The target was DNA-directed RNA polymerase subunit beta from Nocardia, possibly a single domain of it.

Target sequence (residues written without a prefix): MQALREYRARQLAGAPPTRGAGSAADTLHSRCAFYRDECGLNARVDPLTERIVVTSGSTLAAVTVPAELAGRARIYMQHRGITVGPIISHPRSSRWTFLVRPDVPTDPAAAAPLFARQVSVIGPGTPIALPSPGPRQAGYRCWVHPPTDGLPSGLVVVRAVCACAPLDRYRPGGERL

Starting antibody Fv (heavy chain H: and light chain L:, each numbered sequentially): VH: QVQLQQSDAELVKPGASVKISCKASGYDFTDNNIHWVKQKPEQGLEWIGYIDSYNGRTKYNEKFKGKATLTADKSSSTAYMQLNSLTSEDSAVYFCKMGSHTYWGQGTTLTVSS VL: DIVMTQSQKFMSTSLGNRVSVTCKASQNVGDNLAWFQQKPGQSPKTLIYSAKYRYSGVPDRFTGSGSGTDFTLTINNVQSEDLAEYFCQQDYMGSHTFGGGTKLEIK

Structure prediction before any mutation:
Amino acid sequence: MQALREYRARQLAGAPPTRGAGSAADTLHSRCAFYRDECGLNARVDPLTERIVVTSGSTLAAVTVPAELAGRARIYMQHRGITVGPIISHPRSSRWTFLVRPDVPTDPAAAAPLFARQVSVIGPGTPIALPSPGPRQAGYRCWVHPPTDGLPSGLVVVRAVCACAPLDRYRPGGERL
Amino acid sequence: QVQLQQSDAELVKPGASVKISCKASGYDFTDNNIHWVKQKPEQGLEWIGYIDSYNGRTKYNEKFKGKATLTADKSSSTAYMQLNSLTSEDSAVYFCKMGSHTYWGQGTTLTVSS
Amino acid sequence: DIVMTQSQKFMSTSLGNRVSVTCKASQNVGDNLAWFQQKPGQSPKTLIYSAKYRYSGVPDRFTGSGSGTDFTLTINNVQSEDLAEYFCQQDYMGSHTFGGGTKLEIK
């Protein structure tokens, strides 16, 4: 019940602010334009799925984190004045996705600590769905943190995540020492 | 230690321009946006805008578009706010701050007087 | 823009009392709200971020609560150094806006 209430509060925070008297409705295409023009995201509408997507690559990457750990990492970053950047909630999987600058190391030695924490770095060329407008039921993605304030370093985000989940209490396979 | 050091107080005539600096130290300048805030005596705070110190992208409060111009110089870890066409309504203390919530500069008092 | 309203411009209290400063947003901002303290002649100091989390070095007698549109900063066991003005700010999408401030006086 508490987790569902927190999810619903996050869902309500996902809409962009109402602009002044100008007739723009919050539609799939106008929301996509808002992401491009006001947020600096290279967003497009995928006509097959009717989703707004960005593609990971040379200007953007994504890091998907278990929601509880991601919440602690967000607070850790805010406490230090670090730009948090855009965070998308995925309620069905209980995960948050940070949109970041593409500076997360991809070698196996850098990847292993992330994998141990159930953290995924979204591979280049992979589309990432952004929150869409409209009346949606619980279980739809929403913004935990809005995309209006730029992207943080991906390296800084993964360091924050790791700082919030030390591994010295675990062995491979989940057994505690 | 994180510090935002702002330029000294300014006394200027109406119609002039001024450029206020905000030098950051104690952290990687490109990790945070720099926000600018106006405070008039006995009045509240007004958000002017921010600059993304990594890529130079700016966002402004509509009220300050055309009045303020935000820039940043990565090599000196310094953000700047230029205010144009000054009037007595621009007399205020101006703050820079790191990110949304954490460190504030000491403030720069601007007095516009004929 | 999202308007932040602090309806109490002045509050007066005695040492040791509990006071509550309120802030209302004109639309839902989730937990995207901060509280600042400004003592006379000083720059603002962050007290609370994300509606309820205390910034480092802030005494635990300061607590933040609320979400959506209604937010409260509570100061328990008021001390003489709490003489200040208190502001809320939303940092939800769009322009970031401040409340008008609440001045706390100690009798």
């Amino acid at each position: 019940m508490q987790a569902l209430r927190e999810y619903r509060a996050r869902q309500l925070a996902g809409a962009p602010p109402t602009r002044g008297a100008g007739s723009a409705a919050d539609t799939l295409h106008s929301r996509c334009a808002f992401y491009r023009d006001e947020c600096g995201l290279n967003a497009r509408v995928d006509p097959l799925t009717e989703r707004i997507v960005v593609t990971s690559g040379s200007t953007l990457a994504a890091v998907t984190v278990p929601a509880e750990l991601a919440g602690r990492a967000r607070i850790y970053m805010q406490h230090r004045g670090i730009t948090v950047g855009p965070i998308i909630s995925h309620p069905r999987s209980s995960r948050w996705t940070f949109l970041v600058r593409p500076d997360v190391p991809t070698d196996p030695a850098a990847a292993a600590p992330l994998f141990a924490r159930q953290v995924s770095v979204i591979g280049p060329g992979t589309p990432i769905a952004l929150p869409s407008p409209g009346p949606r039921q619980a279980g739809y993605r929403c913004w935990v943190h809005p995309p209006t304030d730029g992207l943080p370093s991906g390296l800084v985000v993964v360091r924050a995540v790791c700082a919030c989940a030390p591994l010295d209490r675990y062995r491979p396979g989940g057994e505690r020492l | 230690q994180v510090q935002l050091q702002q330029s000294d107080a300014e006394l200027v005539k109406p119609g002039a321009s001024v450029k206020i600096s905000c030098k950051a130290s104690g952290y990687d300048f490109t990790d945070n946006n720099i926000h600018w805030v106006k405070q008039k005596p006995e009045q509240g705070l007004e958000w002017i805008g921010y600059i993304d110190s990594y890529n130079g992208r700016t966002k402004y409060n509509e009220k300050f578009k055309g009045k303020a111009t935000l820039t940043a110089d990565k090599s000196s870890s310094t953000a700047y706010m230029q205010l144009n066409s000054l009037t007595s309504e621009d007399s205020a203390v101006y703050f820079c701050k790191m990110g949304s919530h954490t460190y504030w500069g000491q403030g720069t008092t601007l007095t516009v007087s004929s | 823009d999202i308007v932040m309203t602090q309806s109490q411009k002045f509050m007066s209290t005695s040492l040791g009392n509990r006071v509550s400063v309120t802030c209302k947003a004109s639309q839902n901002v989730g937990d995207n709200l901060a509280w600042f303290q400004q003592k006379p002649g000083q720059s603002p100091k962050t007290l609370i971020y994300s509606a309820k989390y205390r910034y480092s070095g802030v005494p635990d007698r300061f607590t933040g609560s609320g979400s959506g549109t209604d937010f409260t900063l509570t100061i328990n066991n008021v001390q003489s150094e709490d003489l200040a003005e208190y502001f809320c700010q939303q940092d939800y999408m769009g322009s970031h806006t401040f409340g008008g401030g609440t001045k706390l006086e100690i009798k």

All structures and binding changes described here came from computational prediction, and none was measured in the laboratory.

In the first trial, H:Arg57→Leu rendered the binder more potent in its predicted binding to the target. The arginine, in CDR-H2, had hydrogen-bonded to the backbone of Glu38, whereas the leucine kept no steady contact. The pose shifted, and H:Lys59 gained a salt bridge with Asp149, although H:Asp31, H:Asn33 and H:Tyr50 each gave up hydrogen bonding. Position 57 now lay near Arg5 and Arg8, so a modestly sized, uncharged side chain may have suited it better than a cation. This variant became the incumbent, the best design so far.

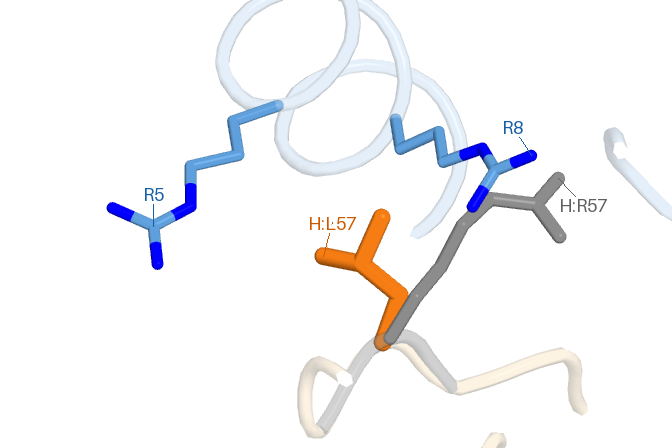
H:Arg57→Leu near Arg5 and Arg8, with the old binder laid onto the new pose, the old side chain in gray, the new one in orange and target residues in blue. In every panel, a dashed line is a polar contact in that particular model; the text goes by what most predictions agree on, which may be fewer bonds.

In trial 2, the affinity of the H:Met98→Phe variant was estimated to be far lower than the incumbent's. This CDR-H3 methionine had only grazed Arg80 and Gly81, and with phenylalanine the complex could not be modelled with confidence. A flexible methionine can adapt to a tight space, and a rigid ring perhaps could not. The substitution was discarded.

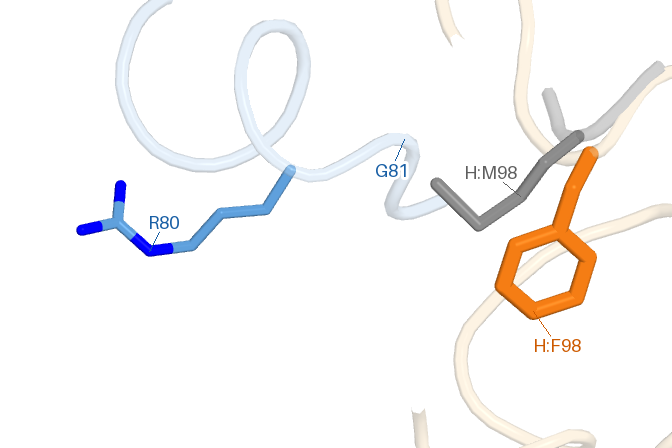
H:Met98→Phe beside Arg80 and Gly81, with the variant laid onto the earlier design's pose.

Following H:Tyr50→Asp + L:Gly94→Pro in trial 3, predicted binding was reduced. The CDR-H2 tyrosine had rested against Asp149, and its replacement put one carboxylate next to another. In CDR-L3, proline lay against Thr148, which glycine had hardly reached. The pose moved, and L:His96 lost its hydrogen bond to Asp149. Charge repulsion was a plausible cause, though the proline could also have contributed. Neither substitution was kept.

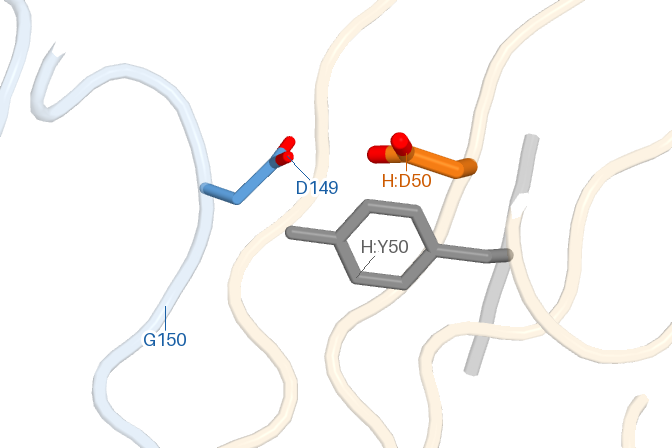
H:Tyr50→Asp beside Asp149 and Gly150.

Relative to the incumbent, H:Tyr50→Asp + L:Asp31→Pro in trial 4 greatly weakened the predicted association. No reliable pose emerged, so only the former contacts could guide interpretation. Besides removing the ring from Asp149 again, the pair took away the CDR-L1 carboxylate that had formed a salt bridge with Arg74. Proline could not replace that charge and might also have distorted the loop. The two effects could not be separated, and the incumbent stayed.

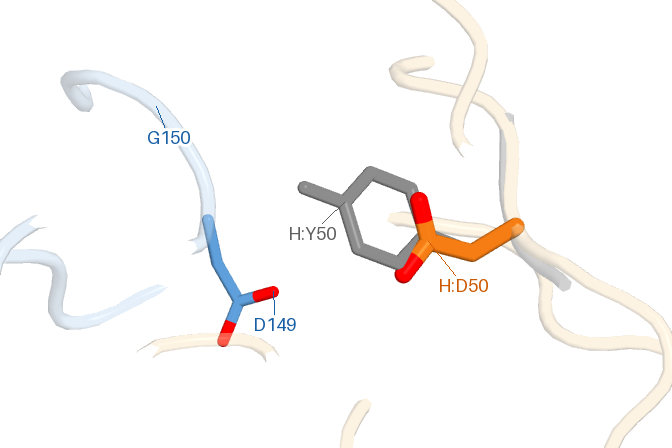
H:Tyr50→Asp near Asp149 and Gly150, with the variant laid onto the earlier design's pose.

Given H:Leu57→Phe in trial 5, the binder was expected to bind the target much worse. The leucine had no lasting contact to lose, yet the phenylalanine variant could not be placed confidently on the target. The contacts did not explain this. Since both residues are uncharged, removing the original positive charge was evidently not enough, and shape may have mattered too. Leucine was retained.

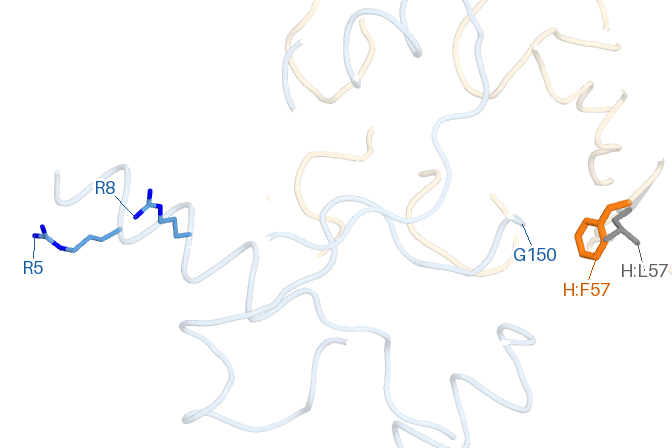
H:Leu57→Phe with Arg5, Arg8 and Gly150.

The predicted outcome of trial 6, H:Asp31→Leu + L:Met93→Arg, was a loss of binding. In CDR-H1, leucine exchanged a backbone-to-backbone hydrogen bond with Thr83 for nonpolar contact with Ile82 and Val156. In CDR-L3, methionine had lain against Pro146 and Thr148. Arginine instead touched Phe34 and Thr148 and formed a salt bridge with Glu38, but it also approached the like charge of Arg19. The pose shifted, and L:Ser56 lost its hydrogen bond to His79. The attractive new contacts apparently did not repay these costs, and the pair was dropped.

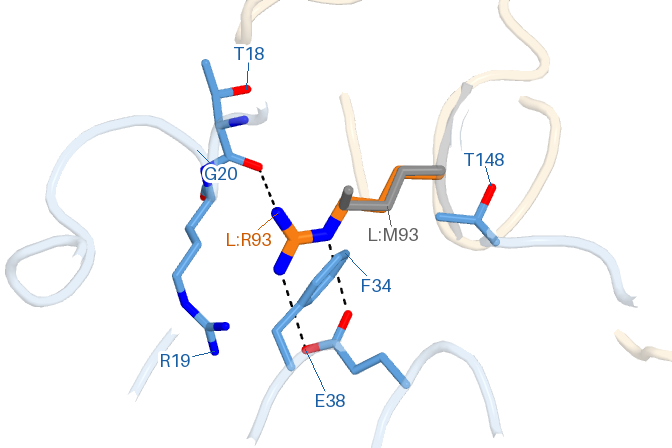
L:Met93→Arg among Arg19, Phe34, Glu38 and Thr148, with the old binder laid onto the new pose.

In trial 7, L:Tyr55→Ser rendered the binder far less potent in the prediction. This CDR-L2 tyrosine had both packed against His79 and hydrogen-bonded to its backbone, while serine scarcely reached it. As the pose changed, L:Asn32 lost its hydrogen bond to Arg74 and L:Tyr49 came away from Ile75. The large side chain thus seemed to help seat the light chain along this target helix, which a hydroxyl on a short side chain could not do. The incumbent stood.

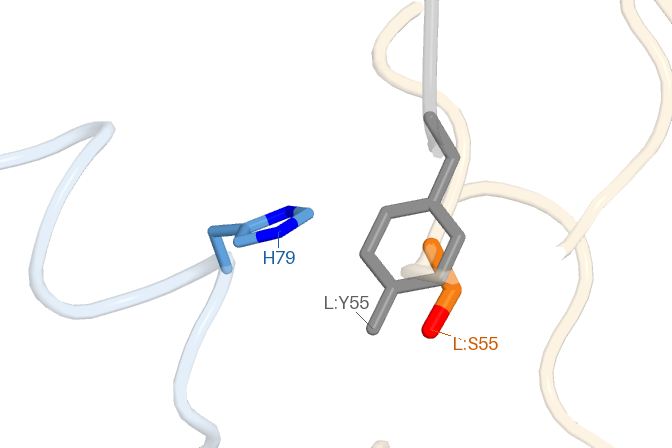
L:Tyr55→Ser beside His79.

In trial 8, the affinity of the H:Tyr50→Arg + H:Tyr54→Trp variant was estimated to be close to the incumbent's. H:Arg50 hydrogen-bonded to the backbone of Thr148 in place of the tyrosine's contact with Asp149, and no salt bridge appeared despite the opposite charges. H:Trp54 lay against Arg101 as tyrosine had, consistent with the general liking of arginine for aromatic rings. In the shifted pose, new hydrogen bonds, including H:His101 to the Gln78 backbone, may have been offset by losses such as H:Asn33 to Thr83. The pair was not adopted.

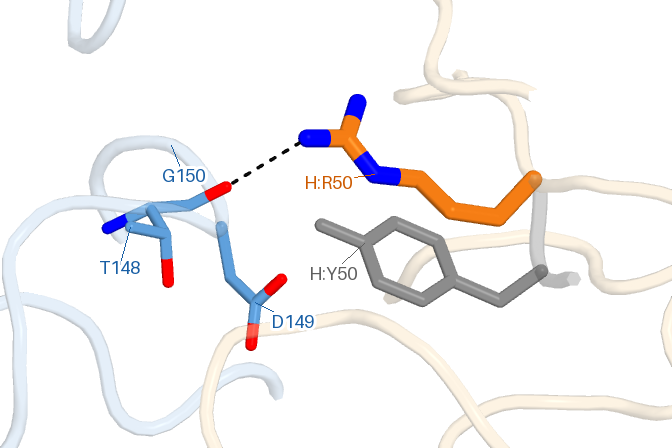
H:Tyr50→Arg beside Thr148, Asp149 and Gly150.

Following H:Asn32→Ser + L:Tyr55→Phe in trial 9, predicted binding was enhanced. The CDR-H1 serine preserved asparagine's hydrogen bond to the Gly81 backbone, though not its packing there. Phenylalanine lost the hydrogen bond to His79 and touched that residue only lightly. The pose readjusted, restoring hydrogen bonds from H:Asp31 to Thr83 and from H:Asn33 and H:Tyr50 to the backbones of Asp149 and Thr148, while others and the H:Lys59 salt bridge were lost. Neither substitution could be credited alone, but the comparison with trial 7 suggested that the ring at L:55 mattered more than its hydroxyl. Both were carried forward.

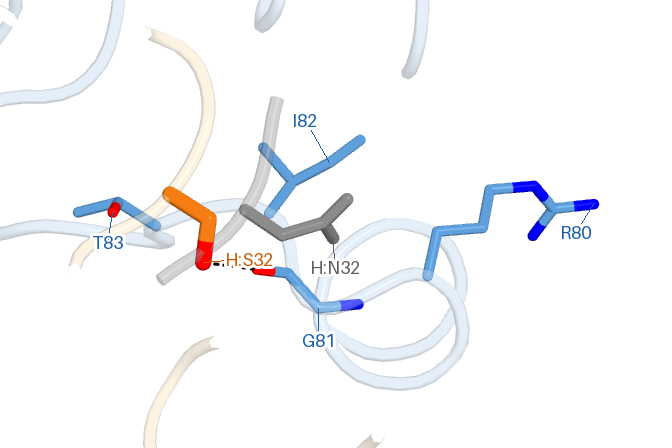
H:Asn32→Ser beside Arg80, Gly81, Ile82 and Thr83.

Relative to this new incumbent, H:Thr102→Ala + L:Gly94→Leu in trial 10 strengthened the predicted association. Alanine in CDR-H3 only brushed Gly81, where threonine had packed. Leucine traded the glycine's backbone hydrogen bond with Thr148 for packing against it. Elsewhere, H:His101 gained a hydrogen bond to the Gln78 backbone, H:Asn33 regained its bond to Thr83 and H:Asp31 settled against Ile82, while H:Asp31 and H:Lys59 each lost a hydrogen bond. Less bulk near Gly81, better cover of Thr148, or both might have helped. The pair joined the incumbent.

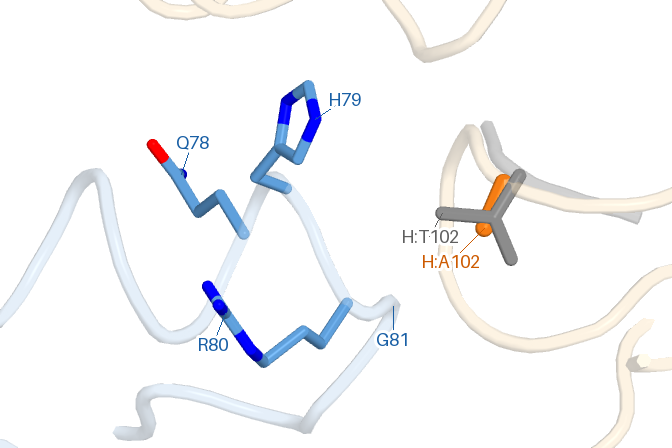
H:Thr102→Ala near Gln78, His79, Arg80 and Gly81.

Given L:Asn28→Ile + L:Tyr53→Ser in trial 11, the binder was expected to bind about as well as before. The CDR-L1 isoleucine did not maintain asparagine's contact with Leu12, despite being more hydrophobic, and the CDR-L2 serine kept little of the tyrosine's contact with Ile75. These contacts therefore seemed to contribute little. The incumbent was unchanged.

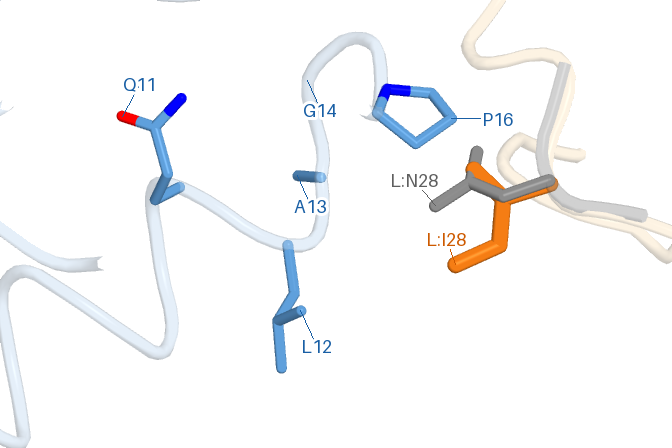
L:Asn28→Ile near Gln11, Leu12, Ala13 and Pro16.

The computed outcome of trial 12, L:Lys52→Ser, was no real change in binding. Neither residue at this CDR-L2 position made steady contact with the target, so the lost charge probably had no partner to affect. Lysine remained.

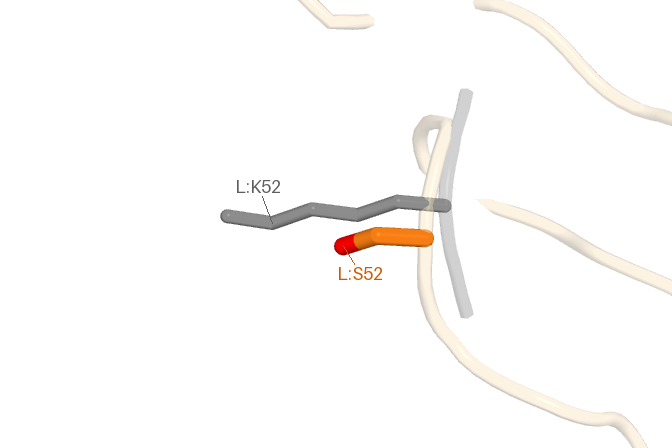
L:Lys52→Ser, with no target residue close enough to be drawn.

In trial 13, H:Ala102→Leu + L:Phe55→Ser rendered the binder less potent in the prediction. Leucine reached further than alanine and pressed against Arg80 and Gly81. The phenylalanine, which by now sat snugly on His79, gave way to a serine that hardly met it, although neighbouring L:Ser56 gained a hydrogen bond to that histidine. In light of trial 7, loss of the ring was the likelier cause, but crowding by leucine could not be excluded. Both were set aside.

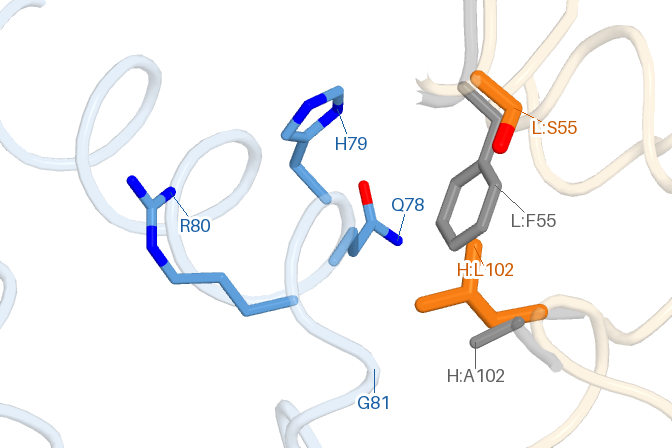
H:Ala102→Leu + L:Phe55→Ser with Gln78, His79, Arg80 and Gly81.

In trial 14, the affinity of the H:Ser53→Thr variant was estimated to be similar to the incumbent's. Neither side chain at this CDR-H2 position engaged the target consistently, so the added methyl group presumably had nothing to act on. It was not kept.

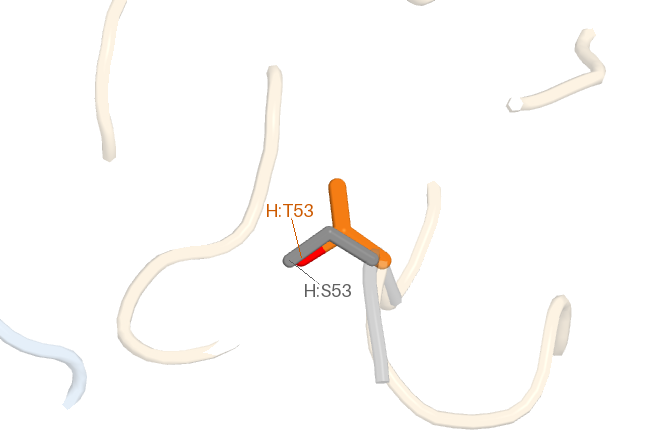
H:Ser53→Thr, with no target residue near enough to be drawn.

The best design overall was that of trial 10, carrying H:Asn32→Ser + H:Arg57→Leu + H:Thr102→Ala + L:Tyr55→Phe + L:Gly94→Leu. It was predicted to bind far better than the starting antibody, and its interface was modelled with confidence.

Final sequence: VH: QVQLQQSDAELVKPGASVKISCKASGYDFTDSNIHWVKQKPEQGLEWIGYIDSYNGLTKYNEKFKGKATLTADKSSSTAYMQLNSLTSEDSAVYFCKMGSHAYWGQGTTLTVSS VL: DIVMTQSQKFMSTSLGNRVSVTCKASQNVGDNLAWFQQKPGQSPKTLIYSAKYRFSGVPDRFTGSGSGTDFTLTINNVQSEDLAEYFCQQDYMLSHTFGGGTKLEIK

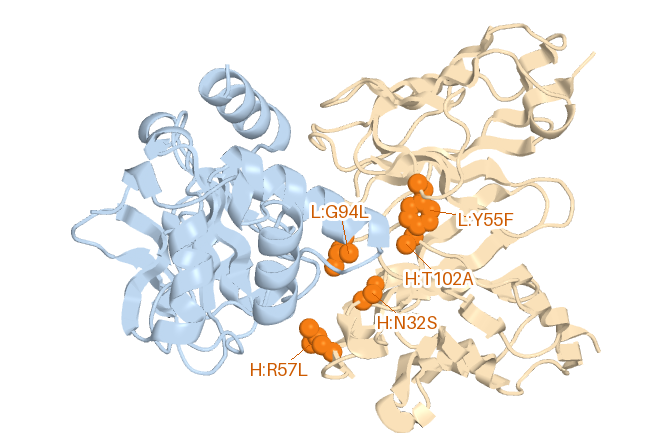
The whole final complex, with the target in pale blue, the binder in pale orange and the side chains that differ from the start as orange spheres.

Taken together, the predictions favored a binder that held the target helix from Arg74 to His79 mainly with its light chain. The clearest preference was for an aromatic ring at L:55 against His79. Beside it, the best design had the framework residue L:Tyr49 across Ile75, Gln78 and His79, L:Ser50 and H:His101 hydrogen-bonding to Gln78, and the acidic L:Asp31 and polar L:Asn32 meeting Arg74. Most of these contacts were never tested individually.

Along the loop from Gly81 to Thr83, the favored design used compact polar residues at H:31 to H:33 for backbone hydrogen bonding, with flexible methionine at H:98 and small alanine at H:102. Around Thr148 and Asp149 it used tyrosine at H:50 and leucine at L:94. H:Tyr54 supplied a ring for Arg101, while L:Tyr92 and L:Met93 covered Ala13, Pro146 and Pro17. At H:57, leucine was preferred to both arginine and phenylalanine.

The predictions argued most firmly against serine at L:55 and phenylalanine at H:57 or H:98. On the weaker evidence of paired substitutions, they also disfavored an acid at H:50 beside Asp149, proline in place of L:Asp31, and arginine at L:93 near Arg19. The changes tried at L:28, L:52, L:53 and H:53 made little predicted difference.